The target is an HD domain-containing protein from Motilimonas, or possibly one domain of it.

Target sequence: MLAELKLRWDKTLSGYGDALLLATGFERLIQHYQEPHRYYHNLTHIDACLTQLEQIENQLDDPLSLALAIWFHDVIYDPRKSNNEEASADLACAYLTQCGCAQEIIAKVRHLILLTQHPSQPVTKDEEILIDVDLSILGAEPEVYDQYELAIRQEYQHVPSILYKIGRKKLLRSFLARPQIYLSASFYCEREQIARANLQRAIDNL

Starting nanobody, numbered sequentially rather than by an antibody scheme: DVQLQASGGGSVQAGGSLRLSCVASQNPSNFLSVGWYRQVPGSQRERVALIMKDNPRYAGSVEGRFTISRDNAKNSIYLQMNNLKPEDSAVYYCRAEDKRDYWGQGTQVTVSS

The two are predicted to dock like this:
């Protein structure tokens, strides 16, 4: 996984920054995504998101900006805080500035990272795809989804059980209340029904 | 290959109406979704309206004013635009999606105040 992720990182940033800057940036990202409190929001999540994005790359208007947003969107993650996406965007902007990226790219990547904070309101095709990719776990096979629920509980192990259940049920019900969980046609057709079953099962088990 | 031909754009006064048409080279029901996007210079294309699995969905800014429909027998997708506002001025593109994206060439809509 790490060797493949390094190749993807170098390919994404080819033409930006020098070899040392790319190497130190990758090491910094890996250090964050391997933090011991991360049970879901880790390298496996990033790898899954990048893999899905690559499978549909020819449909994307701006695959570079989406890949960068995925790489950075969870780089700062503290379950005790509510500003994780903003802190992740700040880190991304600082690093991309060092790499010499155009301000338009940097601003777009910041916007895309902030969209992964919900409720989000995507308006472009690429933005809808980014949100669907980030939420693809909801429509995973039941066994995979159930492991995701356990992982999230572990990330919130500091929260008393009663408060966790109340908050988790509220969040899961908010997804079910949407007319559509997935906004792109392919994700909707492939995953919508499965996601609704997973969410309801999780609510019932809380 | 799938081809989409958009037409029906033009200039209109605020409060006016236009109907956009898009003729597809095959039956629109063969796609996972069909719809309309719009683009102003310097921005990416934004969703205006689409039909996915017979369910229409609209951008908040056009809901209640625009109506998307299709006529499968004529291989056509329509956007009825009522009560047009200057901010509706854009190039409108029809889109069809299955495993690939297909885009029409666009048609200009200009709404003067």
């Amino acid at each position: 996984m790490l060797a493949e992720l390094k190749l993807r990182w170098d390919k994404t940033l080819s033409g930006y920054g020098d070899a040392l800057l790319l190497a130190t940036g990758f090491e910094r990202l890996i250090q964050h995504y391997q933090e011991p409190h991360r049970y879901y929001h880790n390298l496996t999540h990033i790898d899954a998101c990048l893999t899905q994005l690559e499978q549909i790359e020819n449909q994307l208007d701006d695959p570079l900006s989406l890949a960068l947003a995925i790489w950075f969107h969870d780089v700062i993650y503290d379950p005790r805080k509510s500003n994780n996406e903003e802190a992740s965007a700040d880190l991304a902007c600082a690093y991309l500035t060092q790499c010499g990226c155009a301000q338009e790219i940097i601003a777009k990547v910041r916007h895309l990272i902030l969209l992964t904070q919900h409720p989000s309101q995507p308006v472009t095709k690429d933005e809808e795809i980014l949100i669907d990719v980030d939420l693809s776990i909801l429509g995973a096979e039941p066994e995979v989804y159930d492991q995701y629920e356990l992982a999230i509980r572990q990330e919130y192990q500091h929260v008393p059980s009663i408060l966790y259940k109340i908050g988790r049920k509220k969040l899961l019900r908010s997804f079910l209340a949407r007319p559509q969980i997935y906004l792109s046609a392919s994700f909707y057709c492939e995953r919508e029904q499965i996601a609704r079953a997973n969410l309801q099962r999780a609510i019932d088990n809380l | 290959d799938v081809q989409l031909q958009a037409s029906g754009g033009g200039s209109v006064q605020a409060g006016g109406s236009l109907r956009l048409s898009c003729v597809a080279s095959q039956n629109p029901s063969n796609f996972l979704s069909v719809g309309w996007y719009r683009q102003v210079p310097g921005s990416q294309r934004e969703r205006v309206a689409l039909i996915m699995k017979d369910n229409p969905r609209y951008a908040g800014s056009v809901e209640g004013r625009f109506t998307i429909s299709r006529d499968n027998a004529k291989n056509s997708i329509y956007l009825q635009m009522n009560n047009l506002k200057p901010e509706d001025s854009a190039v409108y593109y029809c889109r069809a999606e299955d495993k690939r994206d297909y885009w029409g060439q666009g048609t200009q809509v200009t709404v003067s105040s």

Every structure and every change in binding described here is a computed prediction, not a measurement.

What happens when the binder's CDR2 is mutated from arginine 57 to lysine? Predicted affinity falls sharply. Arg57 forms a salt bridge with the target's Glu128, lies against its Gln180 and Leu183, and hydrogen bonds to the Leu183 backbone. The lysine variant cannot be placed on the target with confidence. Lysine keeps the charge but lacks arginine's broad, flat guanidinium group, which may be needed to reach several partners at once.

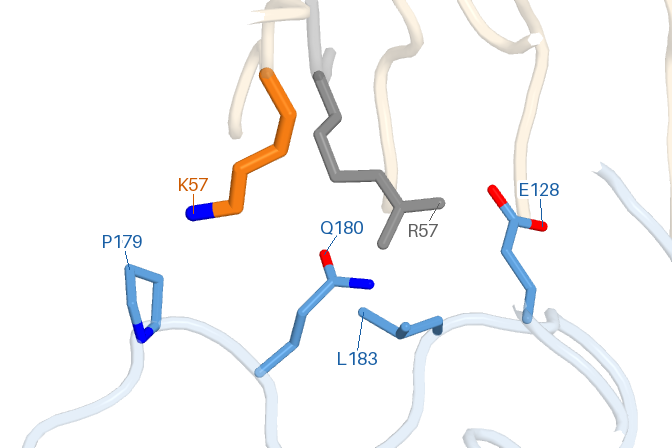
Arginine 57 to lysine beside the target's Glu128, Pro179, Gln180 and Leu183, with the old side chain gray, the new one orange and target residues blue. Throughout, dashed lines are the polar contacts of just the one model drawn; the text counts only contacts that most of the models share.

How does glutamate 97 to isoleucine, in CDR3, compare with the starting design? It is far inferior by the score. Glu97 rests against Ala185 in a target helix, and the variant has no reliable binding pose. An alanine might seem a natural partner for a greasy side chain, but the result suggests that this spot needs glutamate's reach or its polar tip.

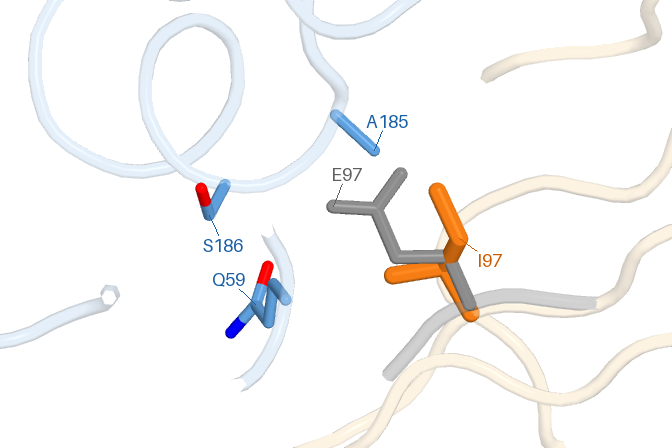
Glutamate 97 to isoleucine, overlaid on the earlier design's pose, with the target's Gln59, Ala185 and Ser186.

What about arginine 95 to serine, also in CDR3? The mutation is predicted to be harmful. Arg95 packs against the target's Lys125, putting like charges close together. Serine removes that potential repulsion, yet the model no longer settles on a pose. The packing of the long side chain may be worth more than its charge costs.

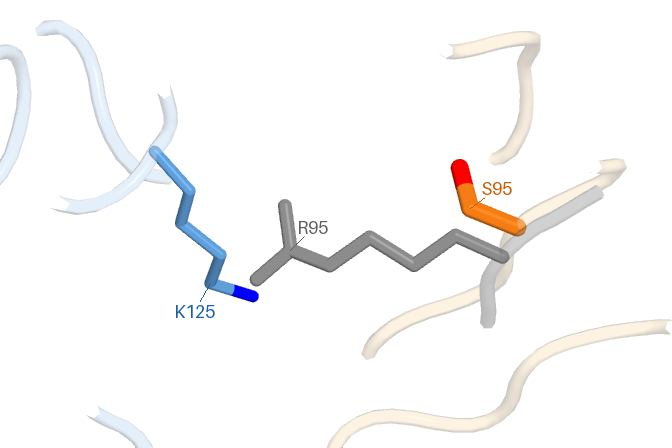
Arginine 95 to serine, with the target's Lys125.

What comes of pairing methionine 52 to isoleucine with aspartate 98 to asparagine? Predicted affinity decreases, and the starting design remains the incumbent, the best design so far. Met52 in CDR2 lies against the target's Ala185 and Tyr188, while Asp98 in CDR3 has no lasting contact. The variant's placement is too uncertain to read new contacts from, and neither mutation can be singled out.

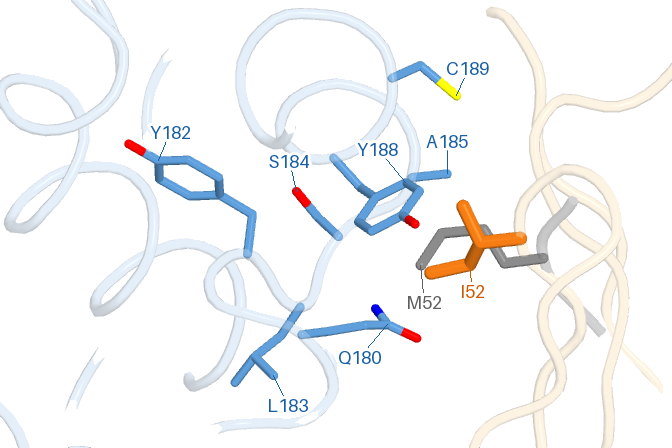
Methionine 52 to isoleucine, with the target's Gln180, Tyr182, Leu183, Ser184, Ala185, Tyr188 and Cys189.

What does proline 56 to lysine do in CDR2? Predicted affinity rises, and this variant becomes the incumbent. Neither residue touches the target consistently, so contacts do not explain the gain. One possibility is that removing proline's rigid ring lets the backbone next to Arg57 sit more comfortably.

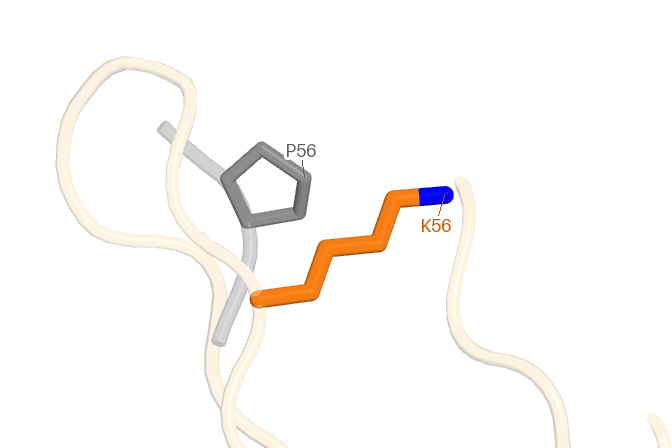
Proline 56 to lysine, with no target residue near enough to draw.

How does the new incumbent respond to proline 28 to valine together with methionine 52 to isoleucine? The variant is superior by the score, and both mutations are kept. Position 28, in CDR1, makes no steady contact either way. Met52 had been touching the target's Ser184, Ala185 and Tyr188, and the compact, hydrophobic Ile52 holds on to Ala185 and Tyr188.

Elsewhere, the binder's Asn55 gains a hydrogen bond to Tyr188 and its Lys53 meets Cys189, while its Leu32 leaves Ala185 and Cys189. Framework Gln44 trades a hydrogen bond to the target's Asp126 for packing against Thr124. The credit cannot be divided between the mutations, but Ile52 is evidently acceptable in this setting.

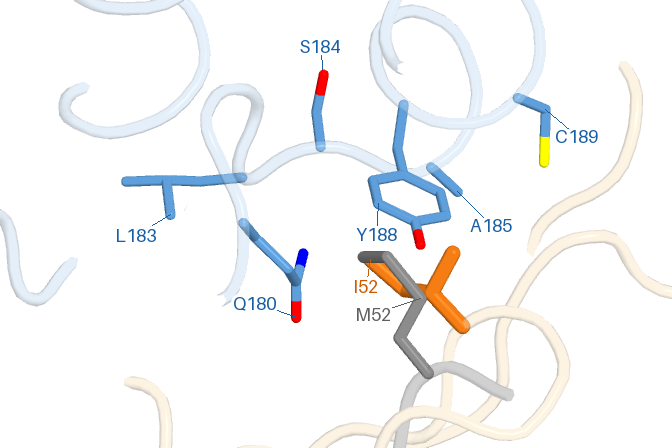
Methionine 52 to isoleucine, with the target's Gln180, Leu183, Ser184, Ala185, Tyr188 and Cys189.

What is the effect of arginine 95 to isoleucine? It is predicted to be very harmful. Arg95 still leans on the target's Lys125, and with isoleucine no convincing pose emerges. Since this hydrophobic replacement loses ground as serine did, a greasy side chain alone does not seem enough. Arginine's length and flexibility may matter.

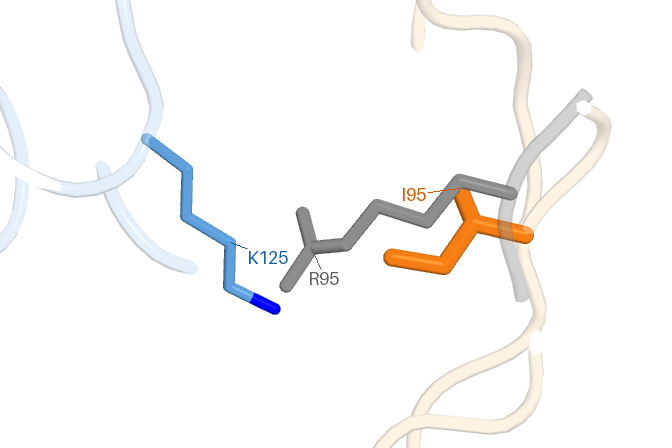
Arginine 95 to isoleucine, with the target's Lys125.

And arginine 95 to glycine? Predicted affinity decreases steeply. With no side chain, position 95 loses its contact with the target's Lys125, which now forms a salt bridge with the binder's Glu97. Framework Arg47 gains packing against the target's Glu128 but loses a hydrogen bond to the backbone of Pro122. All three replacements fit the idea that arginine fills a space that shorter residues cannot.

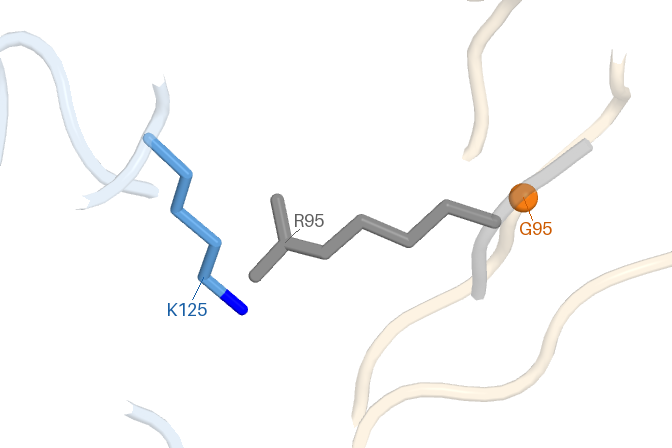
Arginine 95 to glycine, with the target's Lys125.

Where does serine 33 to glycine, in CDR1, leave the design? Predicted affinity increases, making this the incumbent. Both residues only graze the target's Ala185, and the differences appear nearby. The binder's Leu32 now packs against Ser186 and Cys189, and its Ile52 reaches Ser184. Glycine's small size and flexible backbone may let these neighbors settle closer to the helix.

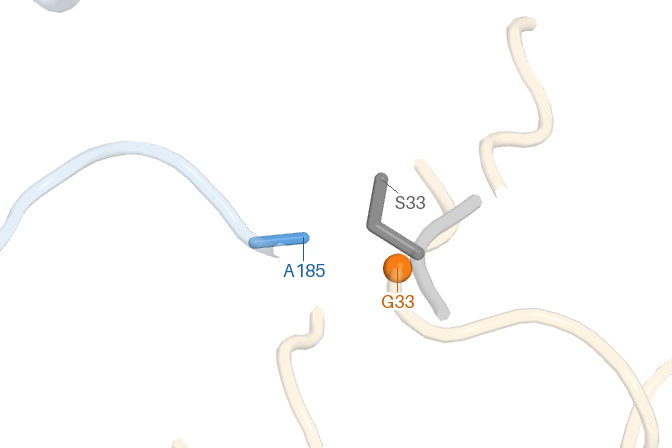
Serine 33 to glycine, with the target's Ala185.

What follows from asparagine 30 to serine in the same loop? The mutation is predicted to be harmless, but it brings no clear gain and is not kept. Neither small polar residue holds a contact with the target, which is consistent with the unchanged result.

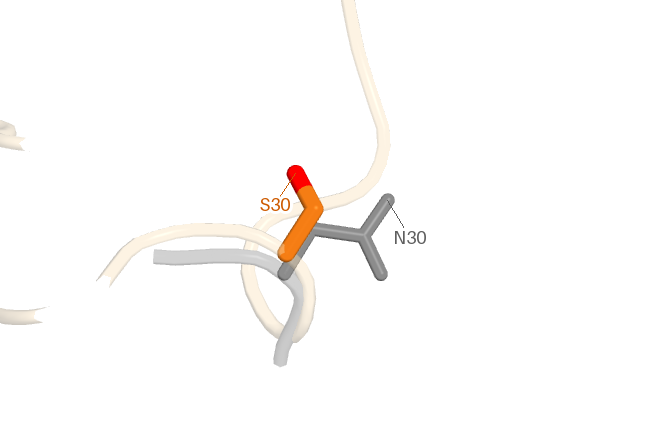
Asparagine 30 to serine, with no target residue near enough to draw.

How do asparagine 55 to aspartate and glutamate 97 to isoleucine fare together? This variant is far inferior by the score. In the incumbent, Asn55 hydrogen bonds to the target's Tyr188 and Glu97 rests on Ala185, whereas the variant lacks a dependable pose. Ile97 was already very damaging alone in the starting design and could account for the loss, so little can be concluded about a negative charge at 55.

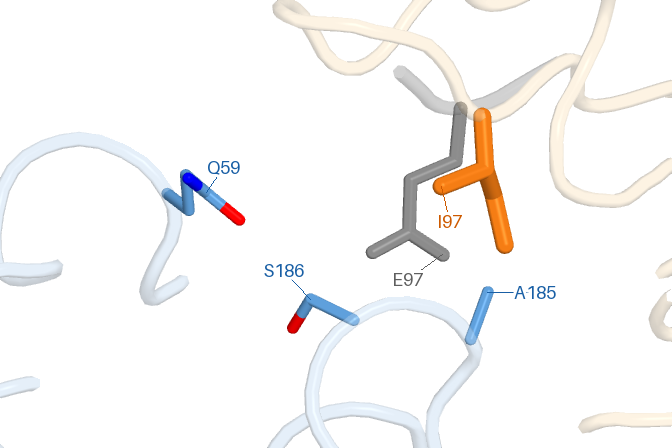
Glutamate 97 to isoleucine, overlaid on the earlier design's pose, with the target's Gln59, Ala185 and Ser186.

What does the model make of glutamate 97 to alanine? Predicted affinity falls a long way. Glu97 had been packing against the target's Ala185, and the alanine variant cannot be positioned reliably. Isoleucine's bulk is therefore unlikely to be the whole problem. Both replacements lack the long arm and carboxylate of glutamate.

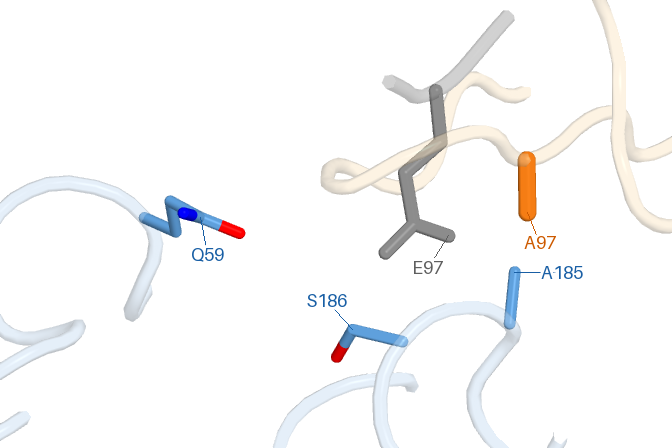
Glutamate 97 to alanine, with the target's Gln59, Ala185 and Ser186.

What happens with aspartate 101 to proline, in CDR3? It is predicted to be strongly harmful. Asp101 forms a salt bridge with the target's Lys125, and the proline variant's pose is uncertain. Proline both removes the negative charge and restricts the loop's backbone, and either effect could be responsible.

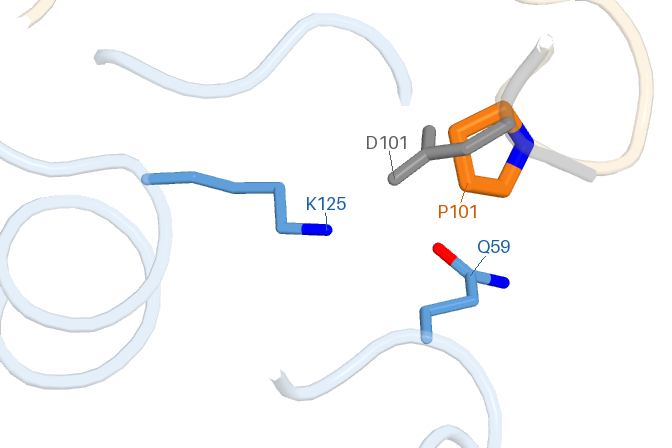
Aspartate 101 to proline, overlaid on the earlier design's pose, with the target's Gln59 and Lys125.

How does aspartate 98 to asparagine behave on its own? Predicted affinity is essentially unchanged, and the incumbent stays. Asp98 has no steady partner and Asn98 only brushes the target's Gln59, so this charge seems dispensable here. The earlier loss when it was paired with Ile52 remains unexplained, and may depend on the surrounding sequence.

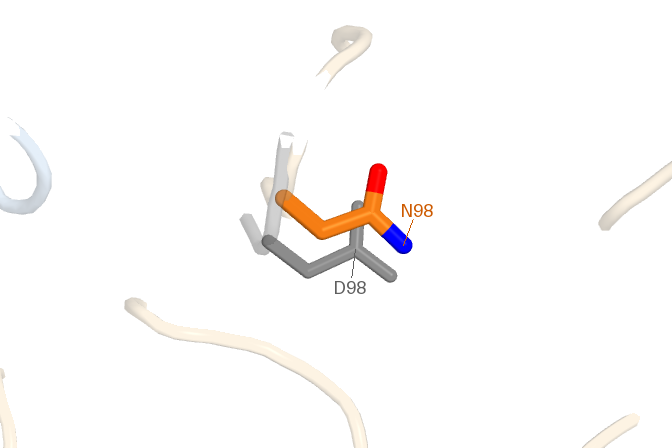
Aspartate 98 to asparagine, with no target residue near enough to draw.

What about leucine 50 to phenylalanine in CDR2, along with arginine 100 to asparagine in CDR3? Predicted affinity rises, and both mutations join the incumbent. Leu50 lightly touches the target's Glu128 and Leu183, and Phe50 just reaches Ala185 instead. Position 100 has no lasting contact before or after.

The gains show up at other binder residues. Leu32 regains Ala185, and Glu97 hydrogen bonds to the backbone of Ala185 and Ser186. A carboxylate suits exposed backbone NH groups like those at the start of a helix, which may help explain why isoleucine and alanine are poor substitutes at 97. Which of the two mutations promotes this fit is unknown.

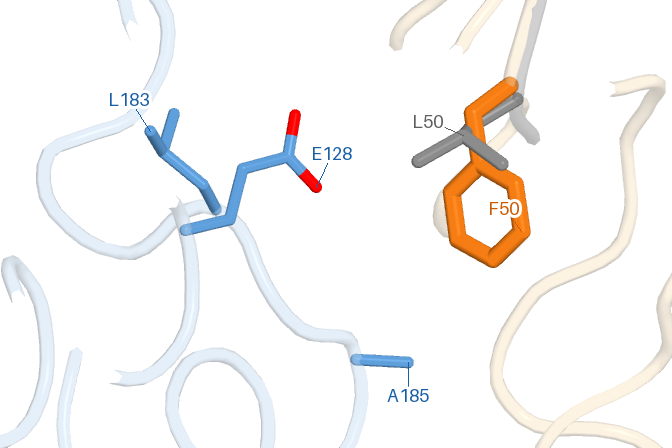
Leucine 50 to phenylalanine, with the target's Glu128, Leu183 and Ala185.

What is the result of lysine 53 to proline with arginine 57 to isoleucine, both in CDR2? Predicted affinity decreases greatly, and neither is kept. Pro53 packs against the target's Tyr188 and Cys189, which Lys53 only skims. Ile57 still touches Gln180 but gives up arginine's salt bridge with Glu128 and its packing and hydrogen bond with Leu183.

The binder's Tyr37 and Arg47 make new contacts with Glu128, and its Asn55 switches its hydrogen bond from Tyr188 to Gln180. Its Gln44 loses Thr124, and Arg47 loses the Pro122 backbone. Given the lysine result, removing Arg57 is a plausible cause, though Pro53 is never tested alone.

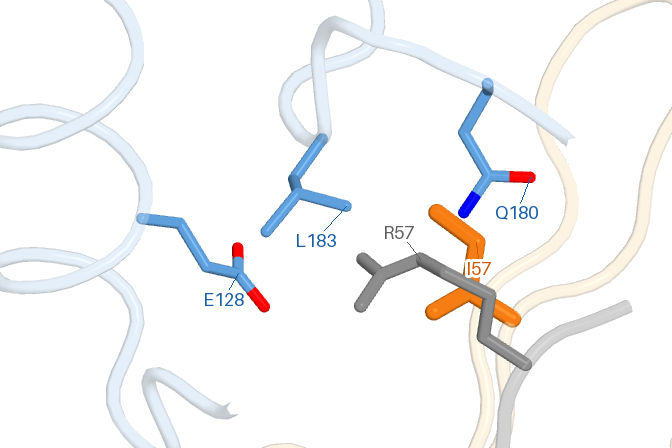
Arginine 57 to isoleucine, with the target's Glu128, Gln180 and Leu183.

The best design overall carries proline 28 to valine, serine 33 to glycine, leucine 50 to phenylalanine, methionine 52 to isoleucine, proline 56 to lysine and arginine 100 to asparagine. It is far superior to the start by the score, and its interface is modelled with confidence.

Final sequence: DVQLQASGGGSVQAGGSLRLSCVASQNVSNFLGVGWYRQVPGSQRERVAFIIKDNKRYAGSVEGRFTISRDNAKNSIYLQMNNLKPEDSAVYYCRAEDKNDYWGQGTQVTVSS

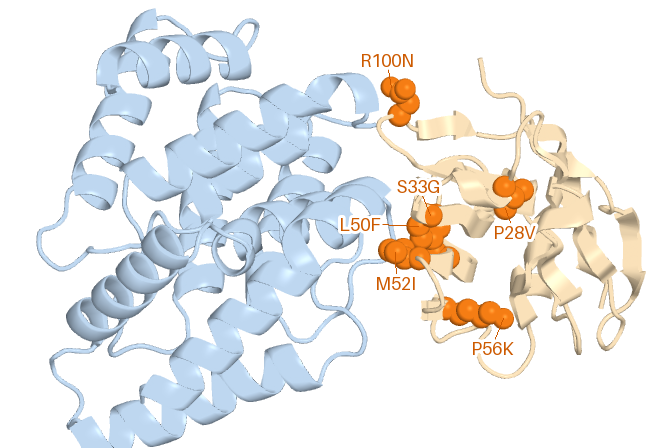
The whole final complex, with the target pale blue, the binder pale orange and side chains that differ from the start as orange spheres.

The predictions favor a binder that keeps its charged anchors. Arginine at 57 spans the target's Glu128 and the loop holding Gln180 and Leu183, and glutamate at 97 meets Ala185 and Ser186. The target's Lys125 is best served by arginine packing from 95 and aspartate pairing from 101, with the binder's Trp103 alongside. Along the target's helix from Ala185 to Cys189, the favored design offers hydrophobic side chains at 32 and 52, a hydrogen-bonding asparagine at 55 and a glycine at 33.

The binder's framework takes part too, though no variant tests its contacts. Arg45 pairs with the target's Asp61, Gln44 and Glu46 lie against Thr124 and Val123, and Arg47 binds Glu128 and the backbone of Pro122 and Val123.

The models argue against shorter or hydrophobic residues at 95 and 97, proline at 101, and replacing Arg57, even with lysine. They also caution against removing a like-charge neighbor without considering its packing. The predicted gains come mostly from positions that touch the target lightly or not at all, with the anchors left intact.